# Mutational analysis of a nanobody designed against an enamine/imine deaminase

The starting design is a 119-residue nanobody that sits across a largely helical face of its target, an enamine/imine deaminase from Pseudomonadota. All structures and effects on binding are computational predictions, not measurements.

Target sequence: MEIKRFLIEDQMKPVSHYCHSVRAGELIWVSGIVGMTADGHIPEDTKSQFDIALDAMDVCLRAAGGRPHTVTKVQIFLTDISERGLINPAREVYFGEHRPASTLVEVSALVDPRMKVEIECMGIAV

Starting nanobody: QVQLQESGGGLVQAGGSLRLSCAASEREFGPYHRGWYRQAPGKEREFVATISLFGRTKYADSVKGRFTISRDNAKNTVYLQMNSLKPEDTAVYYCAAIDPFEGKEEHYWGQGTQVTVSS

A model of the two together, with the target as the first chain:
Amino acid sequence: MEIKRFLIEDQMKPVSHYCHSVRAGELIWVSGIVGMTADGHIPEDTKSQFDIALDAMDVCLRAAGGRPHTVTKVQIFLTDISERGLINPAREVYFGEHRPASTLVEVSALVDPRMKVEIECMGIAV
Amino acid sequence: QVQLQESGGGLVQAGGSLRLSCAASEREFGPYHRGWYRQAPGKEREFVATISLFGRTKYADSVKGRFTISRDNAKNTVYLQMNSLKPEDTAVYYCAAIDPFEGKEEHYWGQGTQVTVSS
Repeated sequence: MEIKRFLIEDQMKPVSHYCHSVRAGELIWVSGIVGMTADGHIPEDTKSQFDIALDAMDVCLRAAGGRPHTVTKVQIFLTDISERGLINPAREVYFGEHRPASTLVEVSALVDPRMKVEIECMGIAV
Repeated sequence: QVQLQESGGGLVQAGGSLRLSCAASEREFGPYHRGWYRQAPGKEREFVATISLFGRTKYADSVKGRFTISRDNAKNTVYLQMNSLKPEDTAVYYCAAIDPFEGKEEHYWGQGTQVTVSS
């Protein structure tokens, strides 16, 4: 089974020892992505951060051969679980009728105090 | 697979405005990042603007401040508002759906719409 590791030019460079996504056979893992633009901007609000993170997750997923309808599992980490309703519209637009398995939890912190959301996913290559 | 249909091109005087539209016929594989490119006679197709799924934009330097890309996900349609048009903006404008498959950017192209800016 071949393992492919993807680093995508136009995405935020990994700041630690990881790549953007991994494919093993037809299985895909996308690294946790926060709501920060490639040039380092972090919006103040959770909705804007999630939109940025989901845009980036899509690019990393597609690079490995996945598509929104082939995502099997998402994990979403919020620093304030009461804000979970703010990210639902983007989730609905992205996944449509192909609802993935999902974990959504509150965490005490992300890597930078300004960060309010992180998302990762697993999927199947087309 | 995805089919794209541009509209809104035409002839306009320098300093004028046009709004291009591009509807996508296919939603099977979810939303795409979208873009506008243009090709003048005898030149290679060049980047104009892109928009992510949720509205983050990039522009070529030559159009910044004059062109605005936007999208309506409910209509599966992307727009290019072109203001302060110059003769050098004359080109066939192509919309694209962008798919970064296996480290490459694959583009699904529309047929193009002619924009002509007279001096």

Numbering is sequential along each chain, not by antibody convention. CDR2 hydrogen-bonds to target Asp55 and places its Phe54 against target Asp51, Leu54, Asp55, Ala90 and Val93. The CDR1 backbone hydrogen-bonds to target Arg62, while Asp99 of CDR3 forms salt bridges with target Arg62 and Arg67.

## 1. Arg56Ser

Arg56 in CDR2 rests against target Thr37 and Ile52. Its mutation to serine is predicted to be neutral, and the starting design remains the current lead. Serine only grazes target Asp55, suggesting that the arginine's packing contributes little.

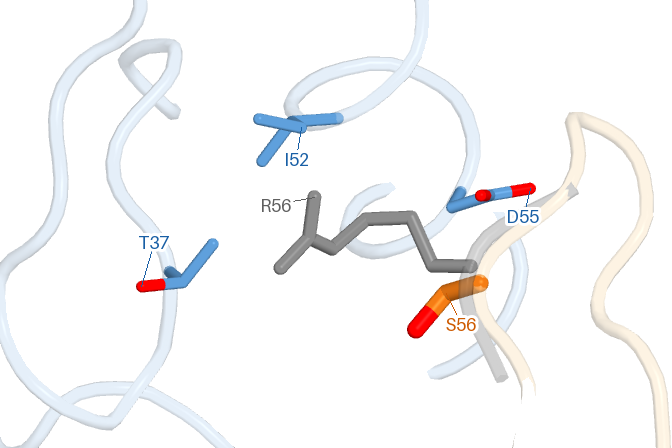
Arg56Ser near target Thr37, Ile52 and Asp55, with the old side chain gray, the new one orange and target residues blue. Each close-up shows one of several predicted models, with close polar atoms joined by dashes; some don't hold up in repeat predictions, and the text doesn't count them.

## 2. Phe29Asn

Phe29 in CDR1 contacts target His69 and hydrogen-bonds through its backbone to target Arg62. Asparagine is predicted to improve binding and is carried forward. The backbone bond persists, while the side chain now meets target Arg67, a charged neighbor that may suit an amide better than a phenyl ring.

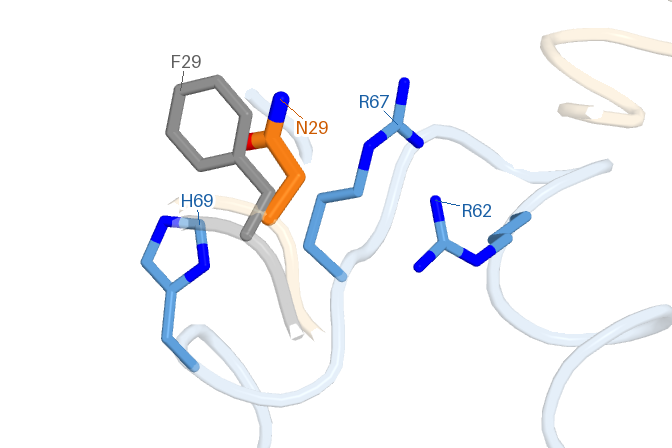
Phe29Asn with target Arg62, Arg67 and His69.

## 3. Pro31Leu

Pro31 in CDR1 touches target Tyr94 and also makes a backbone hydrogen bond to target Arg62. Leucine is expected to enhance affinity, and this mutant becomes the current lead. It keeps the bond but loses the packing, while binder Arg56 gains a salt bridge to target Asp55. Removing proline's constraint may let the loops settle more favorably.

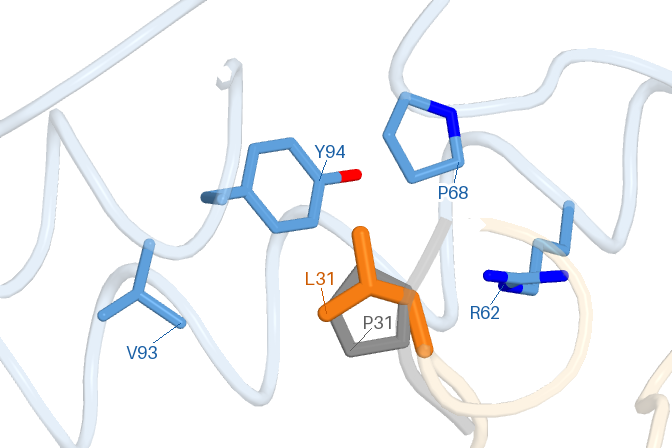
Pro31Leu with target Arg62, Pro68, Val93 and Tyr94.

## 4. Pro100Ile

Pro100 in CDR3 lies against target Val59 and Arg62. Isoleucine is predicted to be deleterious and is set aside. Of those partners it retains only Val59, and binder Arg27 loses a hydrogen bond to the backbone of target Val93. Reduced packing around target Arg62 may account for the cost in this background.

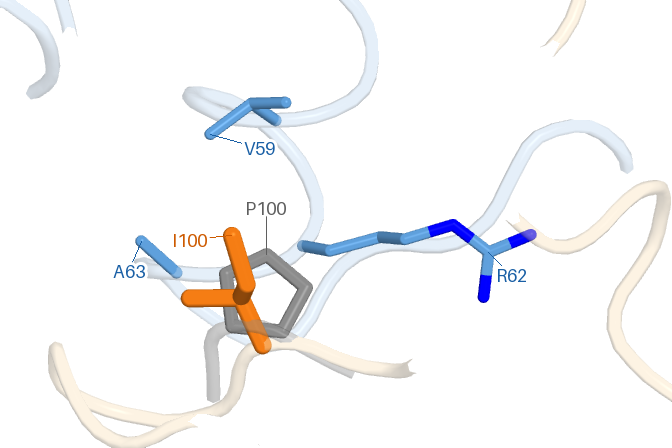
Pro100Ile with target Val59, Arg62 and Ala63.

## 5. Glu28Thr, Tyr32Ser, His33Tyr and Ser52Tyr

Binder Glu28 and His33 scarcely reach the target, whereas Tyr32 contacts target Arg62 and Ser52 hydrogen-bonds to target Asp55. Together, the mutations are predicted to impair binding severely. Both new tyrosines meet target Val59, and Ser32 bonds to target Asp58, but the links from binder Leu31 to target Arg62 and binder Arg56 to target Asp55 disappear. No single mutation can be blamed.

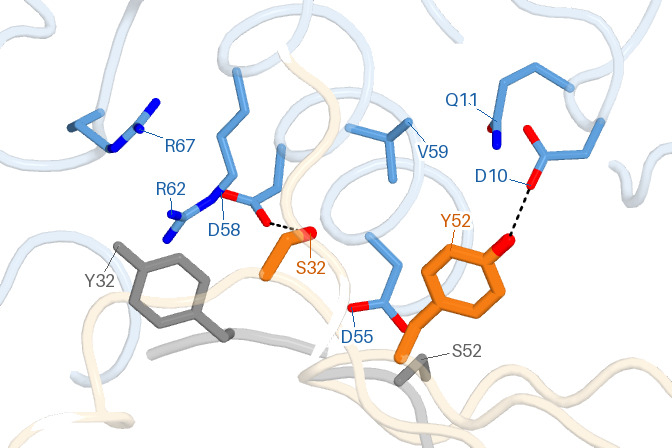
Ser52Tyr and Tyr32Ser amid target residues including Asp55, Asp58, Val59 and Arg62.

## 6. Leu31Tyr, Ser52Gln, Leu53Thr and Arg56Gly

Binder Leu31 bonds to target Arg62, and the three CDR2 residues all engage target Asp55, with Leu53 also touching target Asp58 and Tyr94. The mutant is far less likely to bind, by the model. The pose shifts, and although Tyr31 gains a hydrogen bond to target Arg67, Thr53 makes little contact and the Arg56 salt bridge is gone. Weakened CDR2 anchoring is one plausible cause.

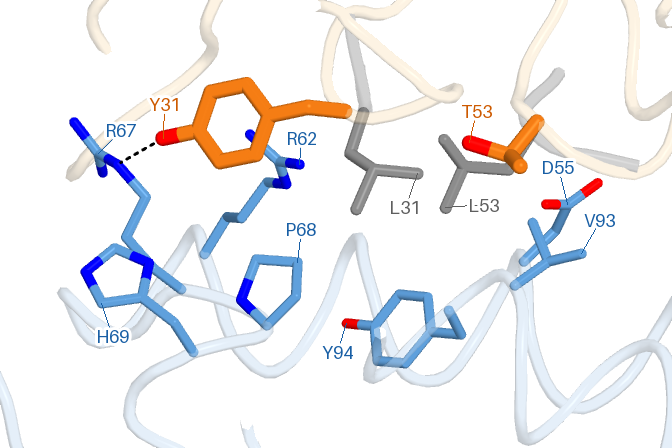
Leu31Tyr and Leu53Thr amid target residues including Asp55, Arg62, Arg67 and Tyr94.

## 7. Glu28Gln, Leu31Asn, His33Trp and Glu102Val

In the current lead, Glu28 and His33 are marginal contacts, and Leu31 bonds to target Arg62. Glu102 in CDR3 pairs with target Lys4 and shares a backbone hydrogen bond with target Ala63. This combination is expected to reduce affinity greatly. In a shifted pose, Trp33 bonds to target Asp58, but Val102 keeps neither of the glutamate's interactions, which may contribute to the loss.

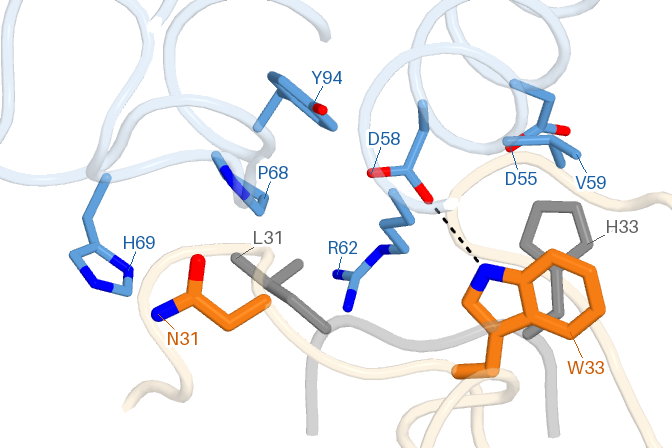
Leu31Asn and His33Trp amid target residues including Asp58, Val59, Arg62 and Pro68.

## 8. Glu28Leu, Ser52Leu, Phe54His and Tyr108Gln

Binder Glu28 and Tyr108 are peripheral, while Ser52 bonds to target Asp55 and Phe54 covers the patch around target Leu54, Ala90 and Val93. The mutations are predicted to be strongly deleterious, leaving the current lead unchanged. The model cannot place this mutant reliably, so contacts offer no explanation.

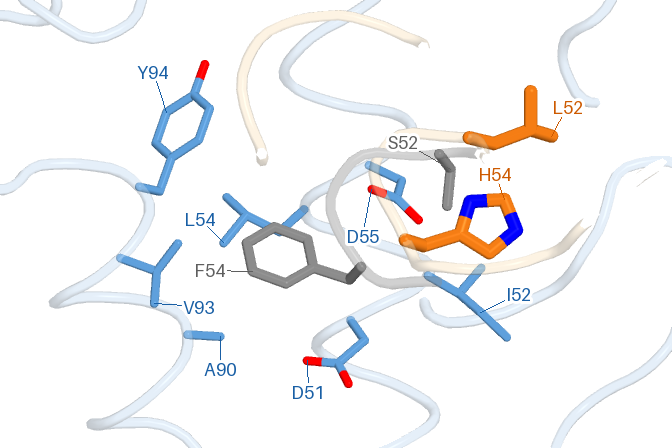
Phe54His and Ser52Leu, laid onto the earlier pose, near target Leu54, Asp55, Ala90 and Val93.

## 9. His33Tyr, Ser52Tyr, Arg56Thr and Pro100Ile

Binder His33 skims target Asp55, Asp58 and Val59. Binder Ser52 and Arg56 hold target Asp55, and Pro100 touches target Val59 and Arg62. The set is predicted to improve binding, and all four mutations are carried forward.

The pose shifts. Tyr33 hydrogen-bonds to target Asp58 and Tyr52 to target Asp10, with both resting on target Val59. Binder Thr56 and Gly55 bond to target Asp55, Ile100 meets target Arg62, and binder Lys58 pairs with target Asp10. Since Ile100 and both tyrosines appear in earlier unfavorable mutants, the benefit probably depends on the combination.

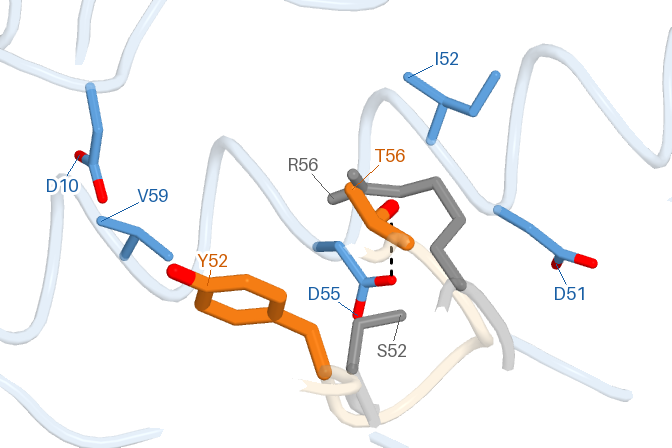
Arg56Thr and Ser52Tyr with target Asp10, Asp51, Ile52, Asp55 and Val59.

## 10. Phe54His

Binder Phe54 now touches target Tyr94 as well as its original partners. Histidine is expected to reduce affinity sharply. It keeps most contacts and adds a hydrogen bond to target Asp55, but loses target Val93, while binder Tyr52 releases target Asp10. A smaller, more polar ring probably suits this largely hydrophobic patch poorly.

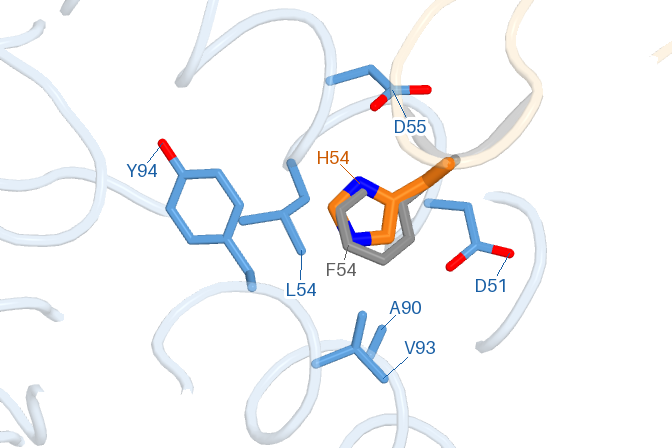
Phe54His with target Asp51, Leu54, Asp55, Ala90, Val93 and Tyr94.

## 11. Gly30Ile, Thr56Ala, Lys58Arg and Asp99Gly

Binder Gly30 grazes target Arg62, and Thr56 bonds to target Asp55. Salt bridges join binder Lys58 to target Asp10 and binder Asp99 to target Arg62 and Arg67. By the model, this mutant is much less likely to bind. The pose shifts, Arg58 turns to target Gln11 and Met12, and those salt bridges vanish along with the threonine's side-chain bond. The lost charge pairing probably matters, though it is not tested alone.

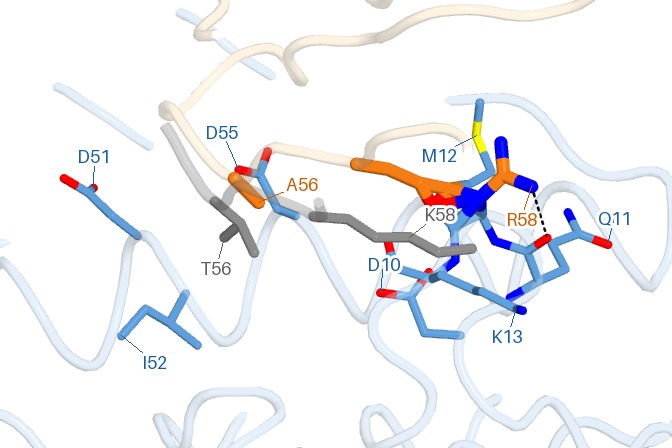
Thr56Ala and Lys58Arg amid target residues including Asp10, Gln11, Met12 and Asp55.

## 12. Gly103Lys

Gly103 in CDR3 lightly touches target Arg62 and Ala63. Lysine is predicted to impair binding. It reaches target Val126 and makes a backbone bond to target Arg67, but target Arg62 loses its links to binder Leu31 and Asp99. The new contacts apparently fail to compensate.

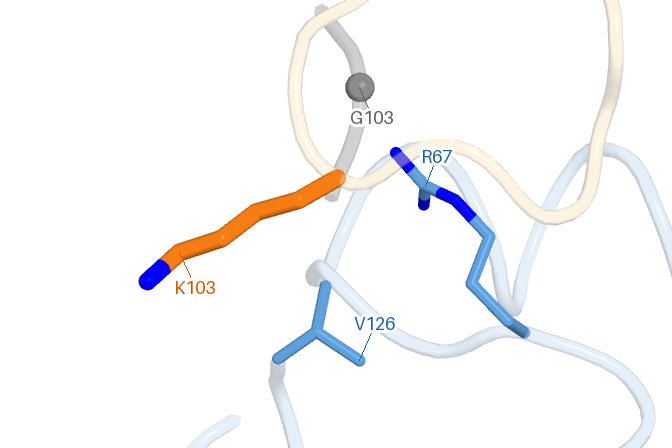
Gly103Lys with target Arg67 and Val126, the old binder laid onto the new pose.

## 13. Tyr52Arg

Binder Tyr52 bonds to target Asp10 and lies against target Asp55 and Val59. Arginine is predicted to be deleterious. It preserves the packing but loses the bond and forms no salt bridge, while binder Tyr33 parts from target Asp58 and Val59. The two tyrosines may support each other's placement.

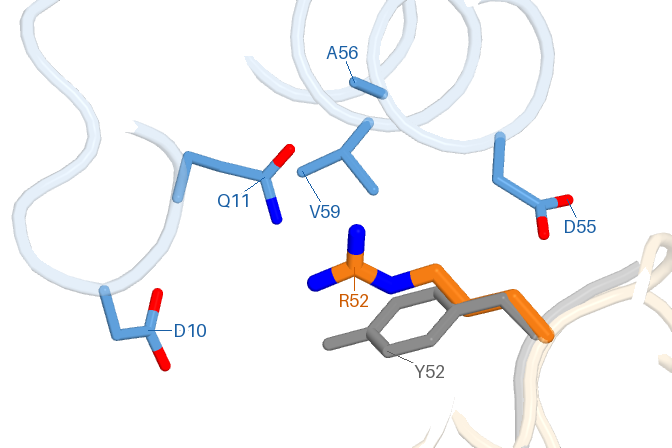
Tyr52Arg with target Asp10, Gln11, Asp55, Ala56 and Val59.

## 14. Leu31Phe, Tyr33Trp, Phe54Lys and Ile100Leu

Binder Leu31, Tyr33 and Ile100 converge on target Arg62, while Phe54 occupies the hydrophobic patch. These mutations are expected to reduce affinity. Phe31, Trp33 and Leu100 preserve their predecessors' contacts, but Lys54 loses target Val93 and Tyr94. Placing a charge in that patch is a plausible, though unisolated, cause.

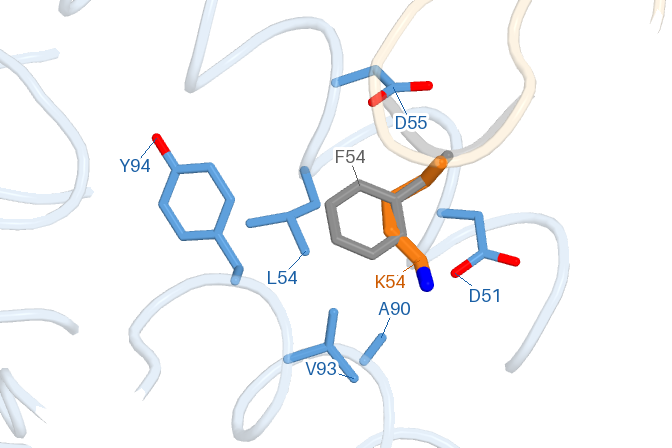
Phe54Lys with target Asp51, Leu54, Asp55, Ala90, Val93 and Tyr94.

## 15. Gly55Glu

Gly55 in CDR2 makes a backbone hydrogen bond to target Asp55. Glutamate is predicted to leave binding about the same and is not adopted. The bond survives, and new packing against target Asp51 and Ile52 may be offset by repulsion from that same Asp51.

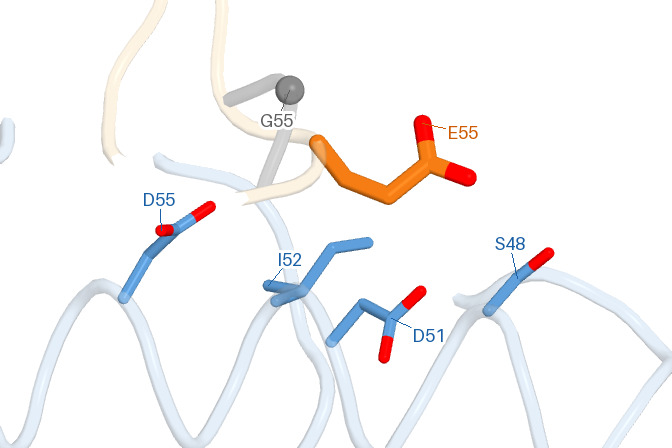
Gly55Glu with target Ser48, Asp51, Ile52 and Asp55.

## 16. Gly103Pro

Binder Gly103, loosely adjoining target Arg62 and Ala63, here becomes proline. The mutant is less likely to bind, by the model. As with lysine, a backbone bond to target Arg67 appears while binder Leu31 and Asp99 lose their bonds to target Arg62. Such similar effects from dissimilar residues suggest that the loop needs glycine's small size or flexibility.

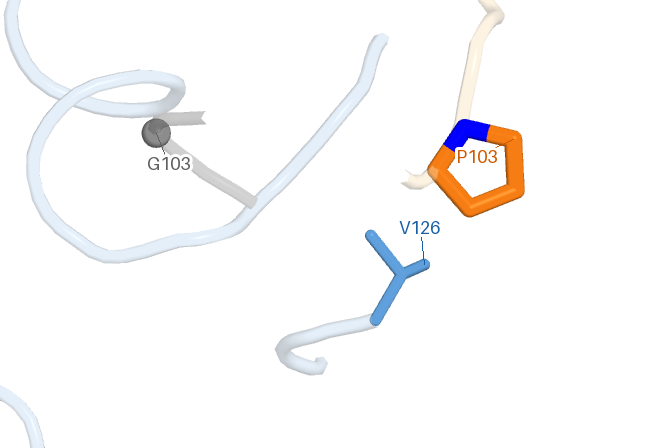
Gly103Pro with target Val126, the old binder laid onto the new pose.

## The final design and the target's preferences

The best design is mutant 9, which carries Phe29Asn, Pro31Leu, His33Tyr, Ser52Tyr, Arg56Thr and Pro100Ile. It is predicted to bind far better than the starting design, with a confidently modelled interface.

Final nanobody: QVQLQESGGGLVQAGGSLRLSCAASERENGLYYRGWYRQAPGKEREFVATIYLFGTTKYADSVKGRFTISRDNAKNTVYLQMNSLKPEDTAVYYCAAIDIFEGKEEHYWGQGTQVTVSS

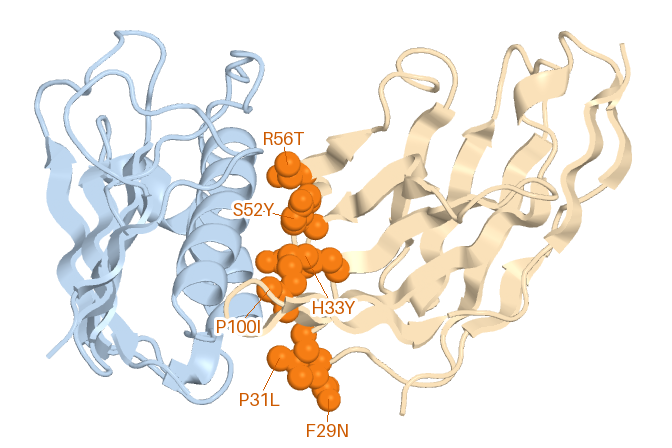
The final complex, with the target pale blue, the binder pale orange and side chains that differ from the start as orange spheres.

The predictions favor a CDR2 that sets Phe54 against target Leu54, Ala90, Val93 and Tyr94, while the backbone of binder residues 53–56 hydrogen-bonds to target Asp55. Alongside Thr56 and Ile100, tyrosines at binder positions 33 and 52 suit the mixed surface, covering target Val59 and bonding to nearby aspartates. Complementary charges complete the interface, with binder Asp99 and Glu102 facing basic target residues and binder Lys58 facing target Asp10.

In CDR1, the model prefers asparagine to phenylalanine at 29 and leucine to proline at 31. It disfavors polar or charged replacements for binder Phe54, arginine in place of Tyr52, and lysine or proline in place of Gly103. Added contacts at the periphery are not expected to repay the loss of established bonds to target Arg62.